A leucine on a loop of the target, just past a pair of glycines, was the most distinctive residue of this site, with side chains from successive turns of a binder helix gathered around it. The target was a DUF1269 domain-containing protein from Actinomycetes, and the binder was a helical minibinder of 63 residues. None of these designs was made or assayed, so every structure and every effect on binding is a prediction.

Target sequence: MEQQPDLDLVEYVVITLPDLSSTEAVAQALRELVESSHIRILDLVGLVTGADGRYETVEPEQLAGLAALHGVEGEVGGLLSDDDLALACQALPPETSALIVVAEDRWAQLLADAARAGGGRIVGGERIPRHRLERSRRPQEGP

Starting binder sequence: WLTPEEKRITLSQMEIHARVKDAYYARWFRAANGGGELTPEQREIIRQRRIEAERAMAAVAAQ

Structure prediction before any mutation:
Amino acid sequence: MEQQPDLDLVEYVVITLPDLSSTEAVAQALRELVESSHIRILDLVGLVTGADGRYETVEPEQLAGLAALHGVEGEVGGLLSDDDLALACQALPPETSALIVVAEDRWAQLLADAARAGGGRIVGGERIPRHRLERSRRPQEGP
Amino acid sequence: WLTPEEKRITLSQMEIHARVKDAYYARWFRAANGGGELTPEQREIIRQRRIEAERAMAAVAAQ
């Protein structure tokens, strides 16, 4: 059943939230994506940043809002190390709640296969934050 | 054109992303080996992908 991973399709996503009790909508969206085979979740961790670079991690099993993901088959977890979580914390403001998702984007599998059939491969990409896009489109027209 | 803070955050995320991919491939290879150690060939595959990731990070750092 388990397929060889496609590293060209693995992504790392950080979702900030008001608090970790507010995760139900995200969990439901993730379950729908998994059930429709659009993604495969590889790791999922809650993070709450504090002062002075401190943080607490919360396993998804401990969050009632993630109950929608509770029966999803497959191996989830074990990919984000303590060092990875420390780096993630340093990239967030203090007093921030976040979900960190590592996923394989199965929705892109057809595209990845077509690229390889044509002699190429997907080599990368990034999510461009909205503020960078808005800065890039700041008026060339002037005041 | 990245601000210093944007560069720092981007580099941190790229580092985490690269490490997670390494861990995922290592888990896959160990399972394929029946739980045994990675072969030298498997280690080289992971190393070559990490070199690509390091090159991309160096390009961002140089911006």

That leucine was the target's L79. The binder's first helix ran from the target's helical residues A91, L87 and D84, across L79 and the strand residues V10 and Y12, to the target's N-terminal segment. Each design was compared with the template, meaning the best binder up to that point, which at first was the starting sequence.

The first design carried I9→V, near the beginning of the binder's first helix, where the isoleucine rested against the target's A91. Predicted binding was weaker, and the edit was dropped. The variant could not be placed reliably on the target, so its contacts were unknown. Valine keeps the branching of isoleucine but is one carbon smaller, and it may have fallen short of a partner as small as alanine.

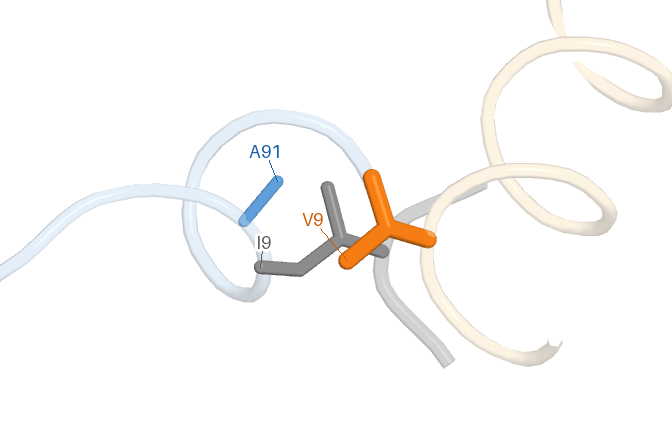
The binder's I9→V edit beside target A91, with the old side chain in gray, the new one in orange and the target in blue. Here and below, any dashes link polar atoms that lie close in one sampled model; some don't hold up in repeat predictions, and the text doesn't count them.

The edit R27→S lay toward the other end of that helix. The arginine leaned on the target's E75 and L79, formed a salt bridge with E75 and donated a hydrogen bond to the backbone of G77. With serine, binding was predicted to be weaker, and the template kept R27. No dependable model of the complex emerged, but a short, neutral side chain probably could neither pair with the acid nor cover the leucine.

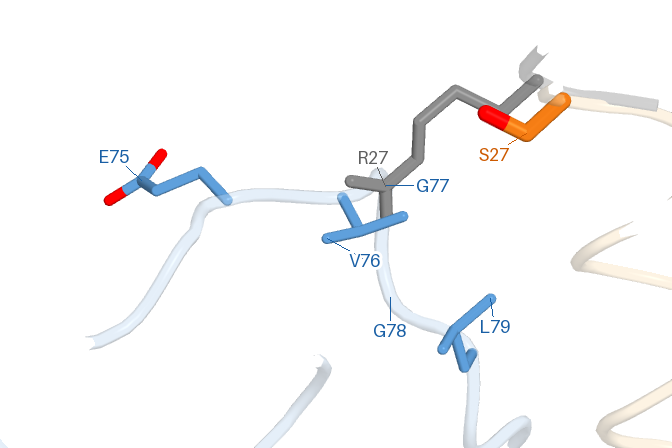
The binder's R27→S edit with the target loop from E75 to L79.

In R27→L, the same arginine, with its ties to the target's E75, G77 and L79, gave way to a hydrophobic residue. This also weakened predicted binding and was set aside. The binding geometry was uncertain. Leucine could in principle have supplied nonpolar contact with L79, but it had nothing to offer a carboxylate or a backbone carbonyl.

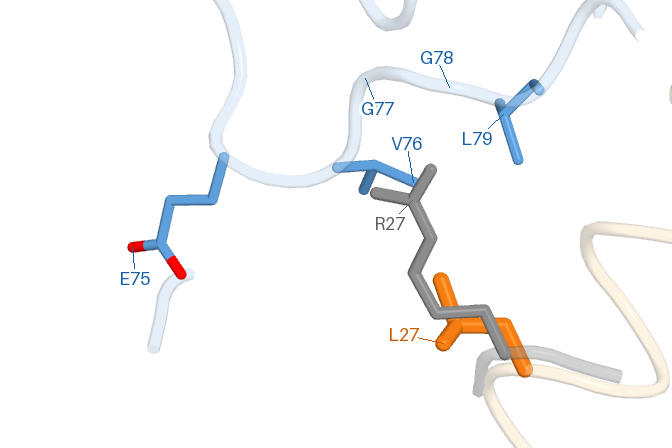
The binder's R27→L edit beside target E75, V76, G77, G78 and L79.

The neighboring binder residue, W28, lay against the target's N-terminal stretch of E2, Q3, Q4 and P5, and W28→A reduced it to a methyl side chain. The design had weaker predicted binding, so the tryptophan stayed. Although the variant's placement was unresolved, a plausible cause was the loss of the broad indole face, which suits proline rings and extended backbone.

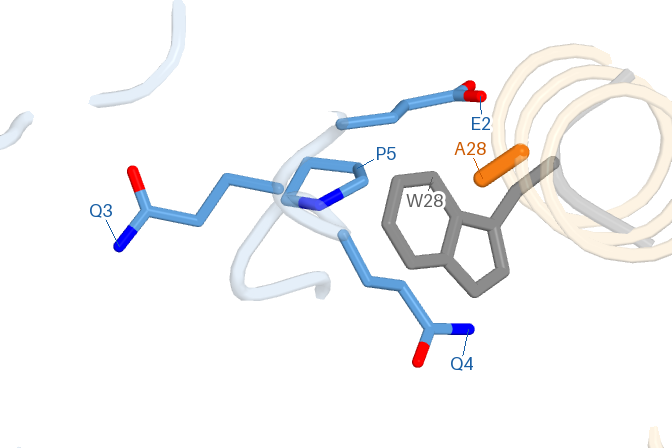
The binder's W28→A edit with target E2, Q3, Q4 and P5.

Next, R27→E reversed the charge of the binder residue that paired with the target's E75 and touched G77 and L79. Predicted binding came out weaker, leaving the template unchanged. There was no trustworthy structure to inspect. Glutamate would have brought a negative charge near E75, though the neutral replacements suggested that losing the arginine was costly even without repulsion.

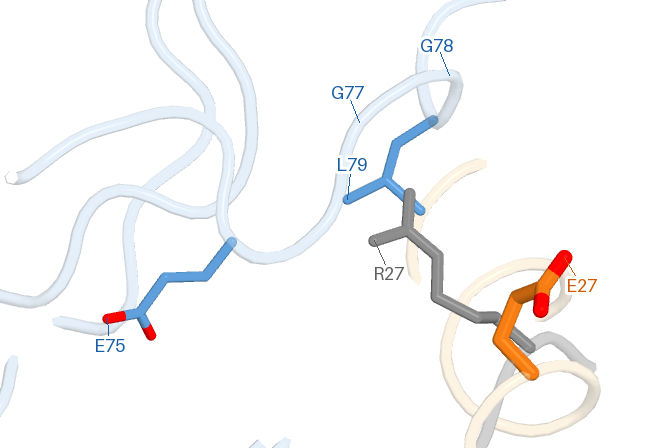
The binder's R27→E edit near target E75, G77, G78 and L79.

Closer to the middle of the helix, E15→N replaced a binder glutamate that lay alongside the target's L87. The result was weaker predicted binding, and E15 was retained. Where the variant sat remained unclear. The methylene groups of a glutamate can cover a hydrophobic neighbor, and asparagine is both shorter and less comfortable in a helix, so either difference might have mattered.

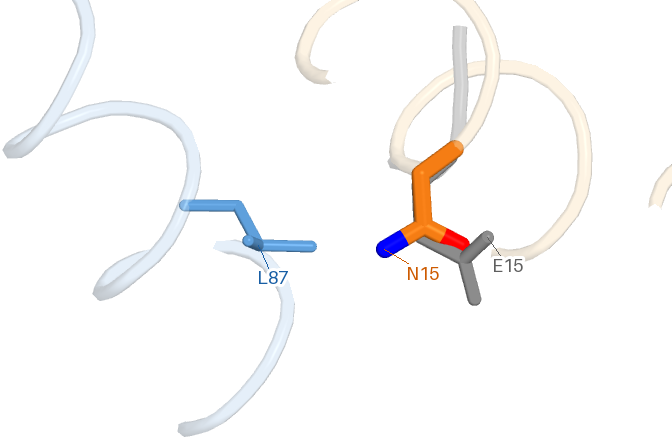
The binder's E15→N edit next to target L87.

With R27→M, a long, flexible, neutral chain took the place of the arginine that spanned the target's E75, G77 and L79. Once more predicted binding was weaker, and the edit was not kept. This complex could not be modelled with confidence either. Methionine resembles the stalk of arginine without its charged tip, so, taken with serine, leucine and glutamate, it suggested that this loop favored reach combined with a positive, hydrogen-bonding end.

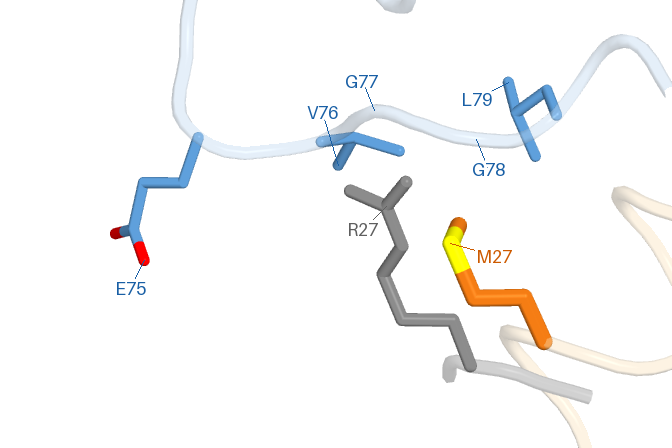
The binder's R27→M edit with target residues E75 through L79.

The edit Y25→L exchanged an aromatic side chain for an aliphatic one where the binder's first helix met the target's P5 and L7. Predicted binding became much stronger, and this design became the template. The leucine settled against the target's Q4 and L7, while the binder's Y24 gained a hydrogen bond to the target's E104. On the binder's second helix, R49 no longer sat near the like-charged target R121, and E52 lost its salt bridge to that residue. Leucine may have fitted beside L7 better than the bulkier ring, letting the whole binder seat itself a little differently.

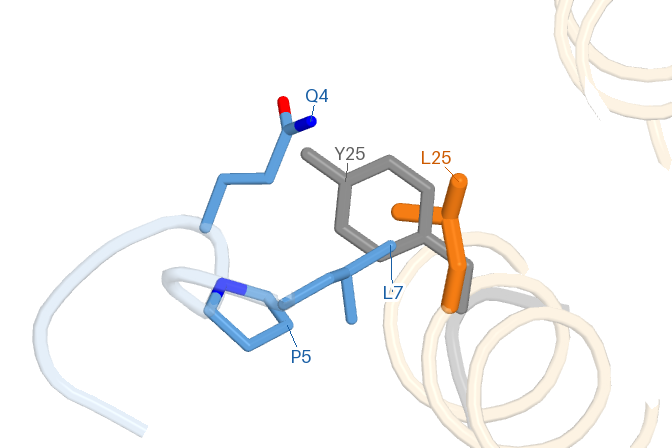
The binder's Y25→L edit among target Q4, P5 and L7.

On this template, A23→M lengthened a small binder side chain that touched the target's L79. Binding was predicted to be much weaker, and the methionine was discarded. In the model it still touched L79 and found no new partner, so the contacts did not explain the size of the drop. One possibility was that a flexible chain had been confined at the interface for little return.

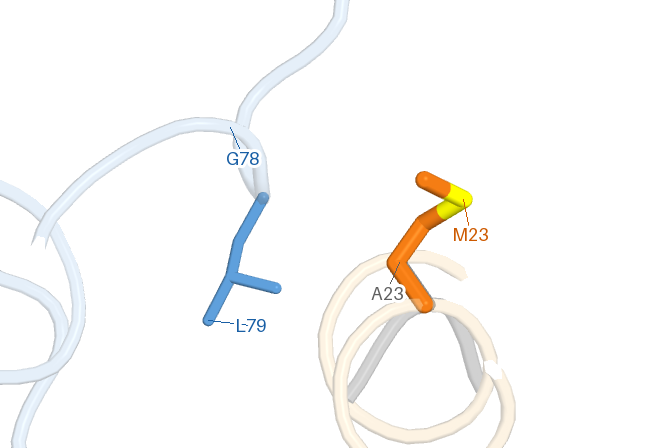
The binder's A23→M edit beside target G78 and L79.

The binder's K21 lay across the target's L7 and V10, and K21→Y put an aromatic ring in its place. This design showed far weaker predicted binding, so the lysine remained. No reliable arrangement of the two chains was found. Lysine presents a slender, bendable hydrocarbon chain to such neighbors, and a rigid ring may not have fitted the same space.

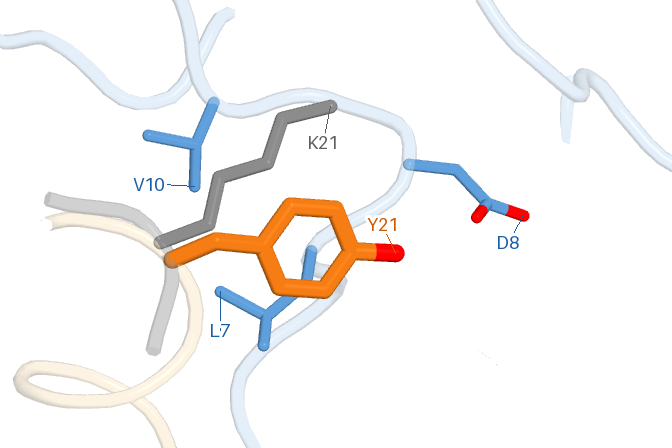
The binder's K21→Y edit with target L7, D8 and V10.

In R19→K, one basic residue replaced another at the mid-helix binder position that formed a salt bridge with the target's D84. Predicted binding was much weaker, and the template held on to R19. The lysine still made the salt bridge and also lay against D84, while the binder's R27 lost a hydrogen bond to the backbone of the target's E75. These modest changes explained the result only in part. Arginine's flat guanidinium group may have held the carboxylate in a geometry that lysine could not reproduce, a reminder that equal charge does not make residues interchangeable.

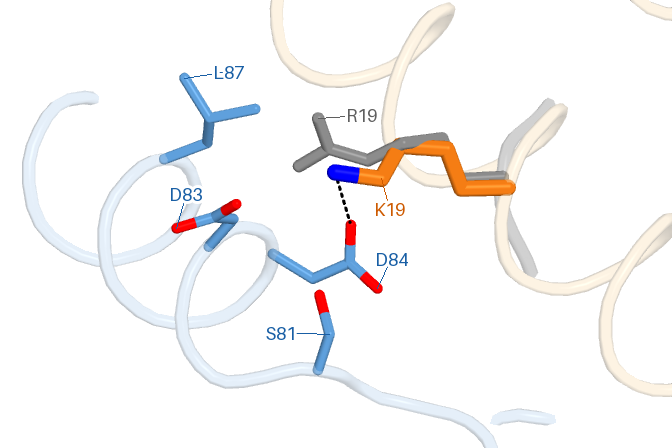
The binder's R19→K edit near target S81, D83, D84 and L87.

Another design, R19→L, made the binder's partner for target D84 nonpolar. Here too predicted binding was far weaker, and the edit was left behind. The model gave no firm position for the binder. Leucine cannot form a salt bridge and would probably have left the acid uncompensated, although the lysine design had indicated that charge was not the whole requirement.

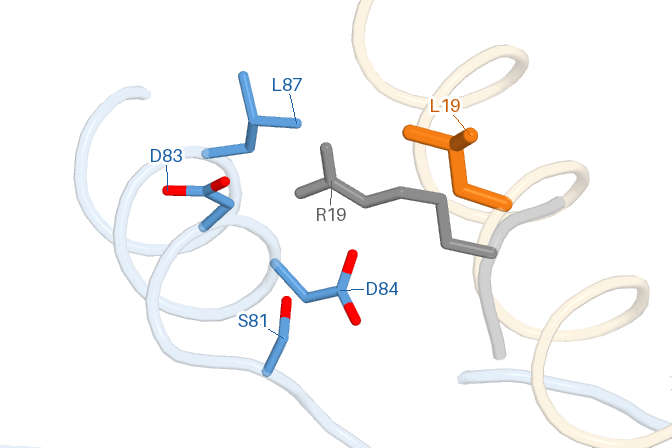
The binder's R19→L edit with target S81, D83, D84 and L87.

The edit L25→N swapped the binder leucine that touched the target's Q4 and L7 for a polar residue of similar size. It made predicted binding much weaker, and L25 stayed. Asparagine reached only L7, and the hydrogen bond from the binder's Y24 to target E104 disappeared. The binder's Q13 and K21 also lost touch with the target's Y12 and L7, respectively, although its R49 gained a salt bridge with target D8. Comparing tyrosine, leucine and asparagine suggested that this position called for a side chain both compact and hydrophobic, and that it influenced how the rest of the helix lay.

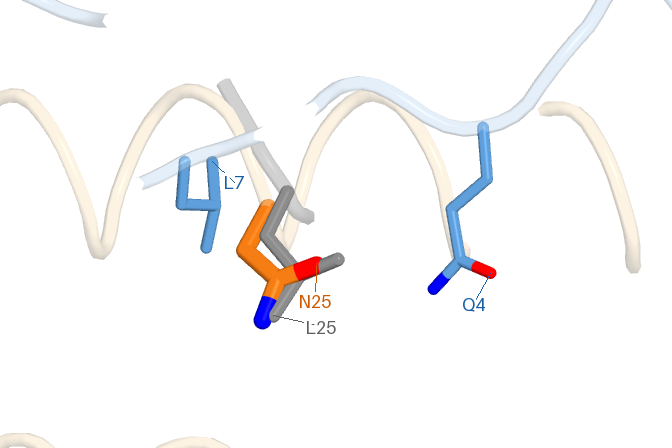
The binder's L25→N edit beside target Q4 and L7.

With K21→F, a purely hydrocarbon ring replaced the binder lysine that rested on the target's L7 and V10. Much weaker predicted binding followed, and the template was unchanged. The new contacts could not be established. Because phenylalanine and tyrosine both fared poorly, the tyrosine hydroxyl was an unlikely culprit. Ring bulk fitted both results, as did the loss of a positive charge near an acidic stretch of the target.

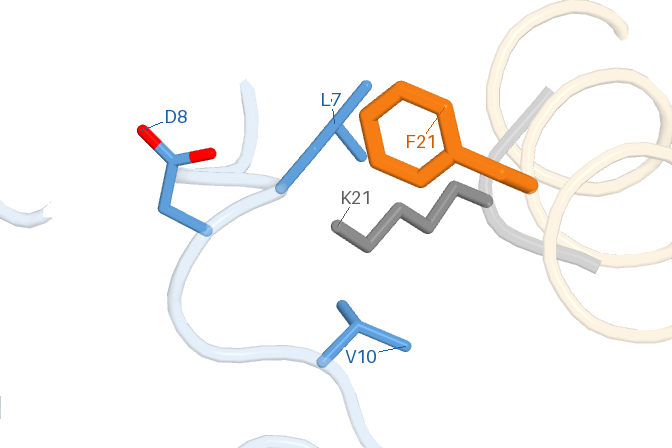
The binder's K21→F edit, with the variant laid onto the template's pose, near target L7, D8 and V10.

The edit A23→R introduced a long, basic side chain where the binder's alanine met the target's L79. Predicted binding was stronger, and R23 joined L25 in the template. The arginine kept the contact with L79, hydrogen-bonded to its backbone and formed a salt bridge with the target's D84. Farther along, the binder's S12 gained a hydrogen bond to the backbone of target L87. Since methionine was also long, the benefit probably came from the guanidinium group finding polar partners.

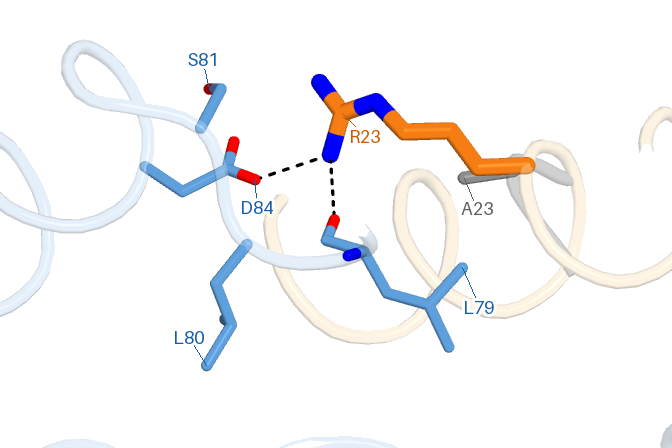
The binder's A23→R edit among target L79, L80, S81 and D84.

In S12→I, a branched hydrophobic residue replaced that binder serine, which touched the target's L87 as well as bonding to its backbone. The design gave stronger predicted binding and became the template. Isoleucine gave up the hydrogen bond but spread across the target's L87, Q90 and A91. Covering this largely nonpolar face of the target helix was apparently worth more than the polar link, for which water would have competed.

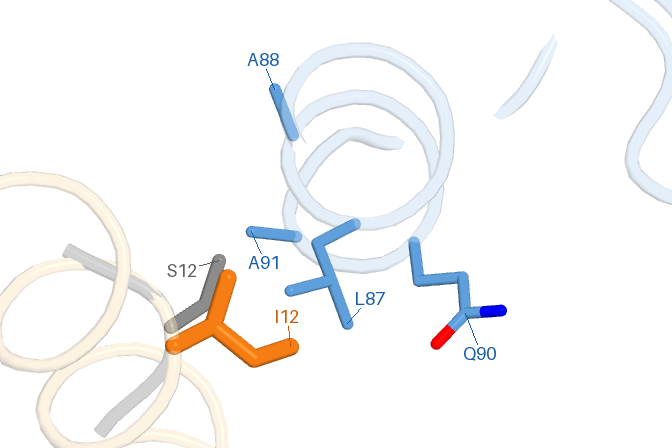
The binder's S12→I edit against target L87, A88, Q90 and A91.

The best design overall thus carried S12→I/A23→R/Y25→L, and its predicted binding was much stronger than that of the start, with a confidently modelled interface.

Final binder sequence: WLTPEEKRITLIQMEIHARVKDRYLARWFRAANGGGELTPEQREIIRQRRIEAERAMAAVAAQ

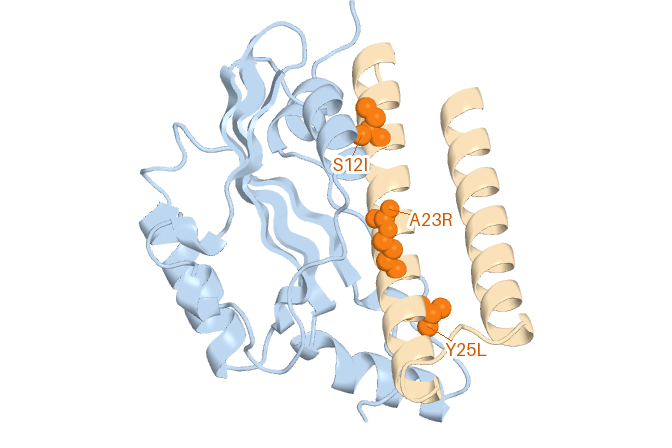
The whole final complex, with the target in pale blue, the binder in pale orange and the side chains from S12→I/A23→R/Y25→L as orange spheres.

For this target, the predictions favored a helix whose chemistry changed along its length. Against the target helix bearing L87 and A91, they preferred side chains with enough nonpolar reach: isoleucine at binder positions 9 and 12, and glutamate over asparagine at 15. Around the target's L79 and the flanking acids E75 and D84, they favored arginine at binder positions 19, 23 and 27. Along the target's N-terminal segment, they favored a flexible lysine at binder position 21, a compact leucine at 25 and a broad tryptophan at 28. The binder's I16, H17, V20 and Y24 formed the center of the modelled interface, covering target residues that included V10, Y12 and L79, but were never varied.

The changes to avoid, according to the predictions, were trimming the binder's I9 or W28, placing aromatic rings at 21, using tyrosine or asparagine at 25, and adding length without a charged tip at 23. Every replacement tried for the binder's R19 or R27 weakened predicted binding, even lysine at 19, which preserved the charge.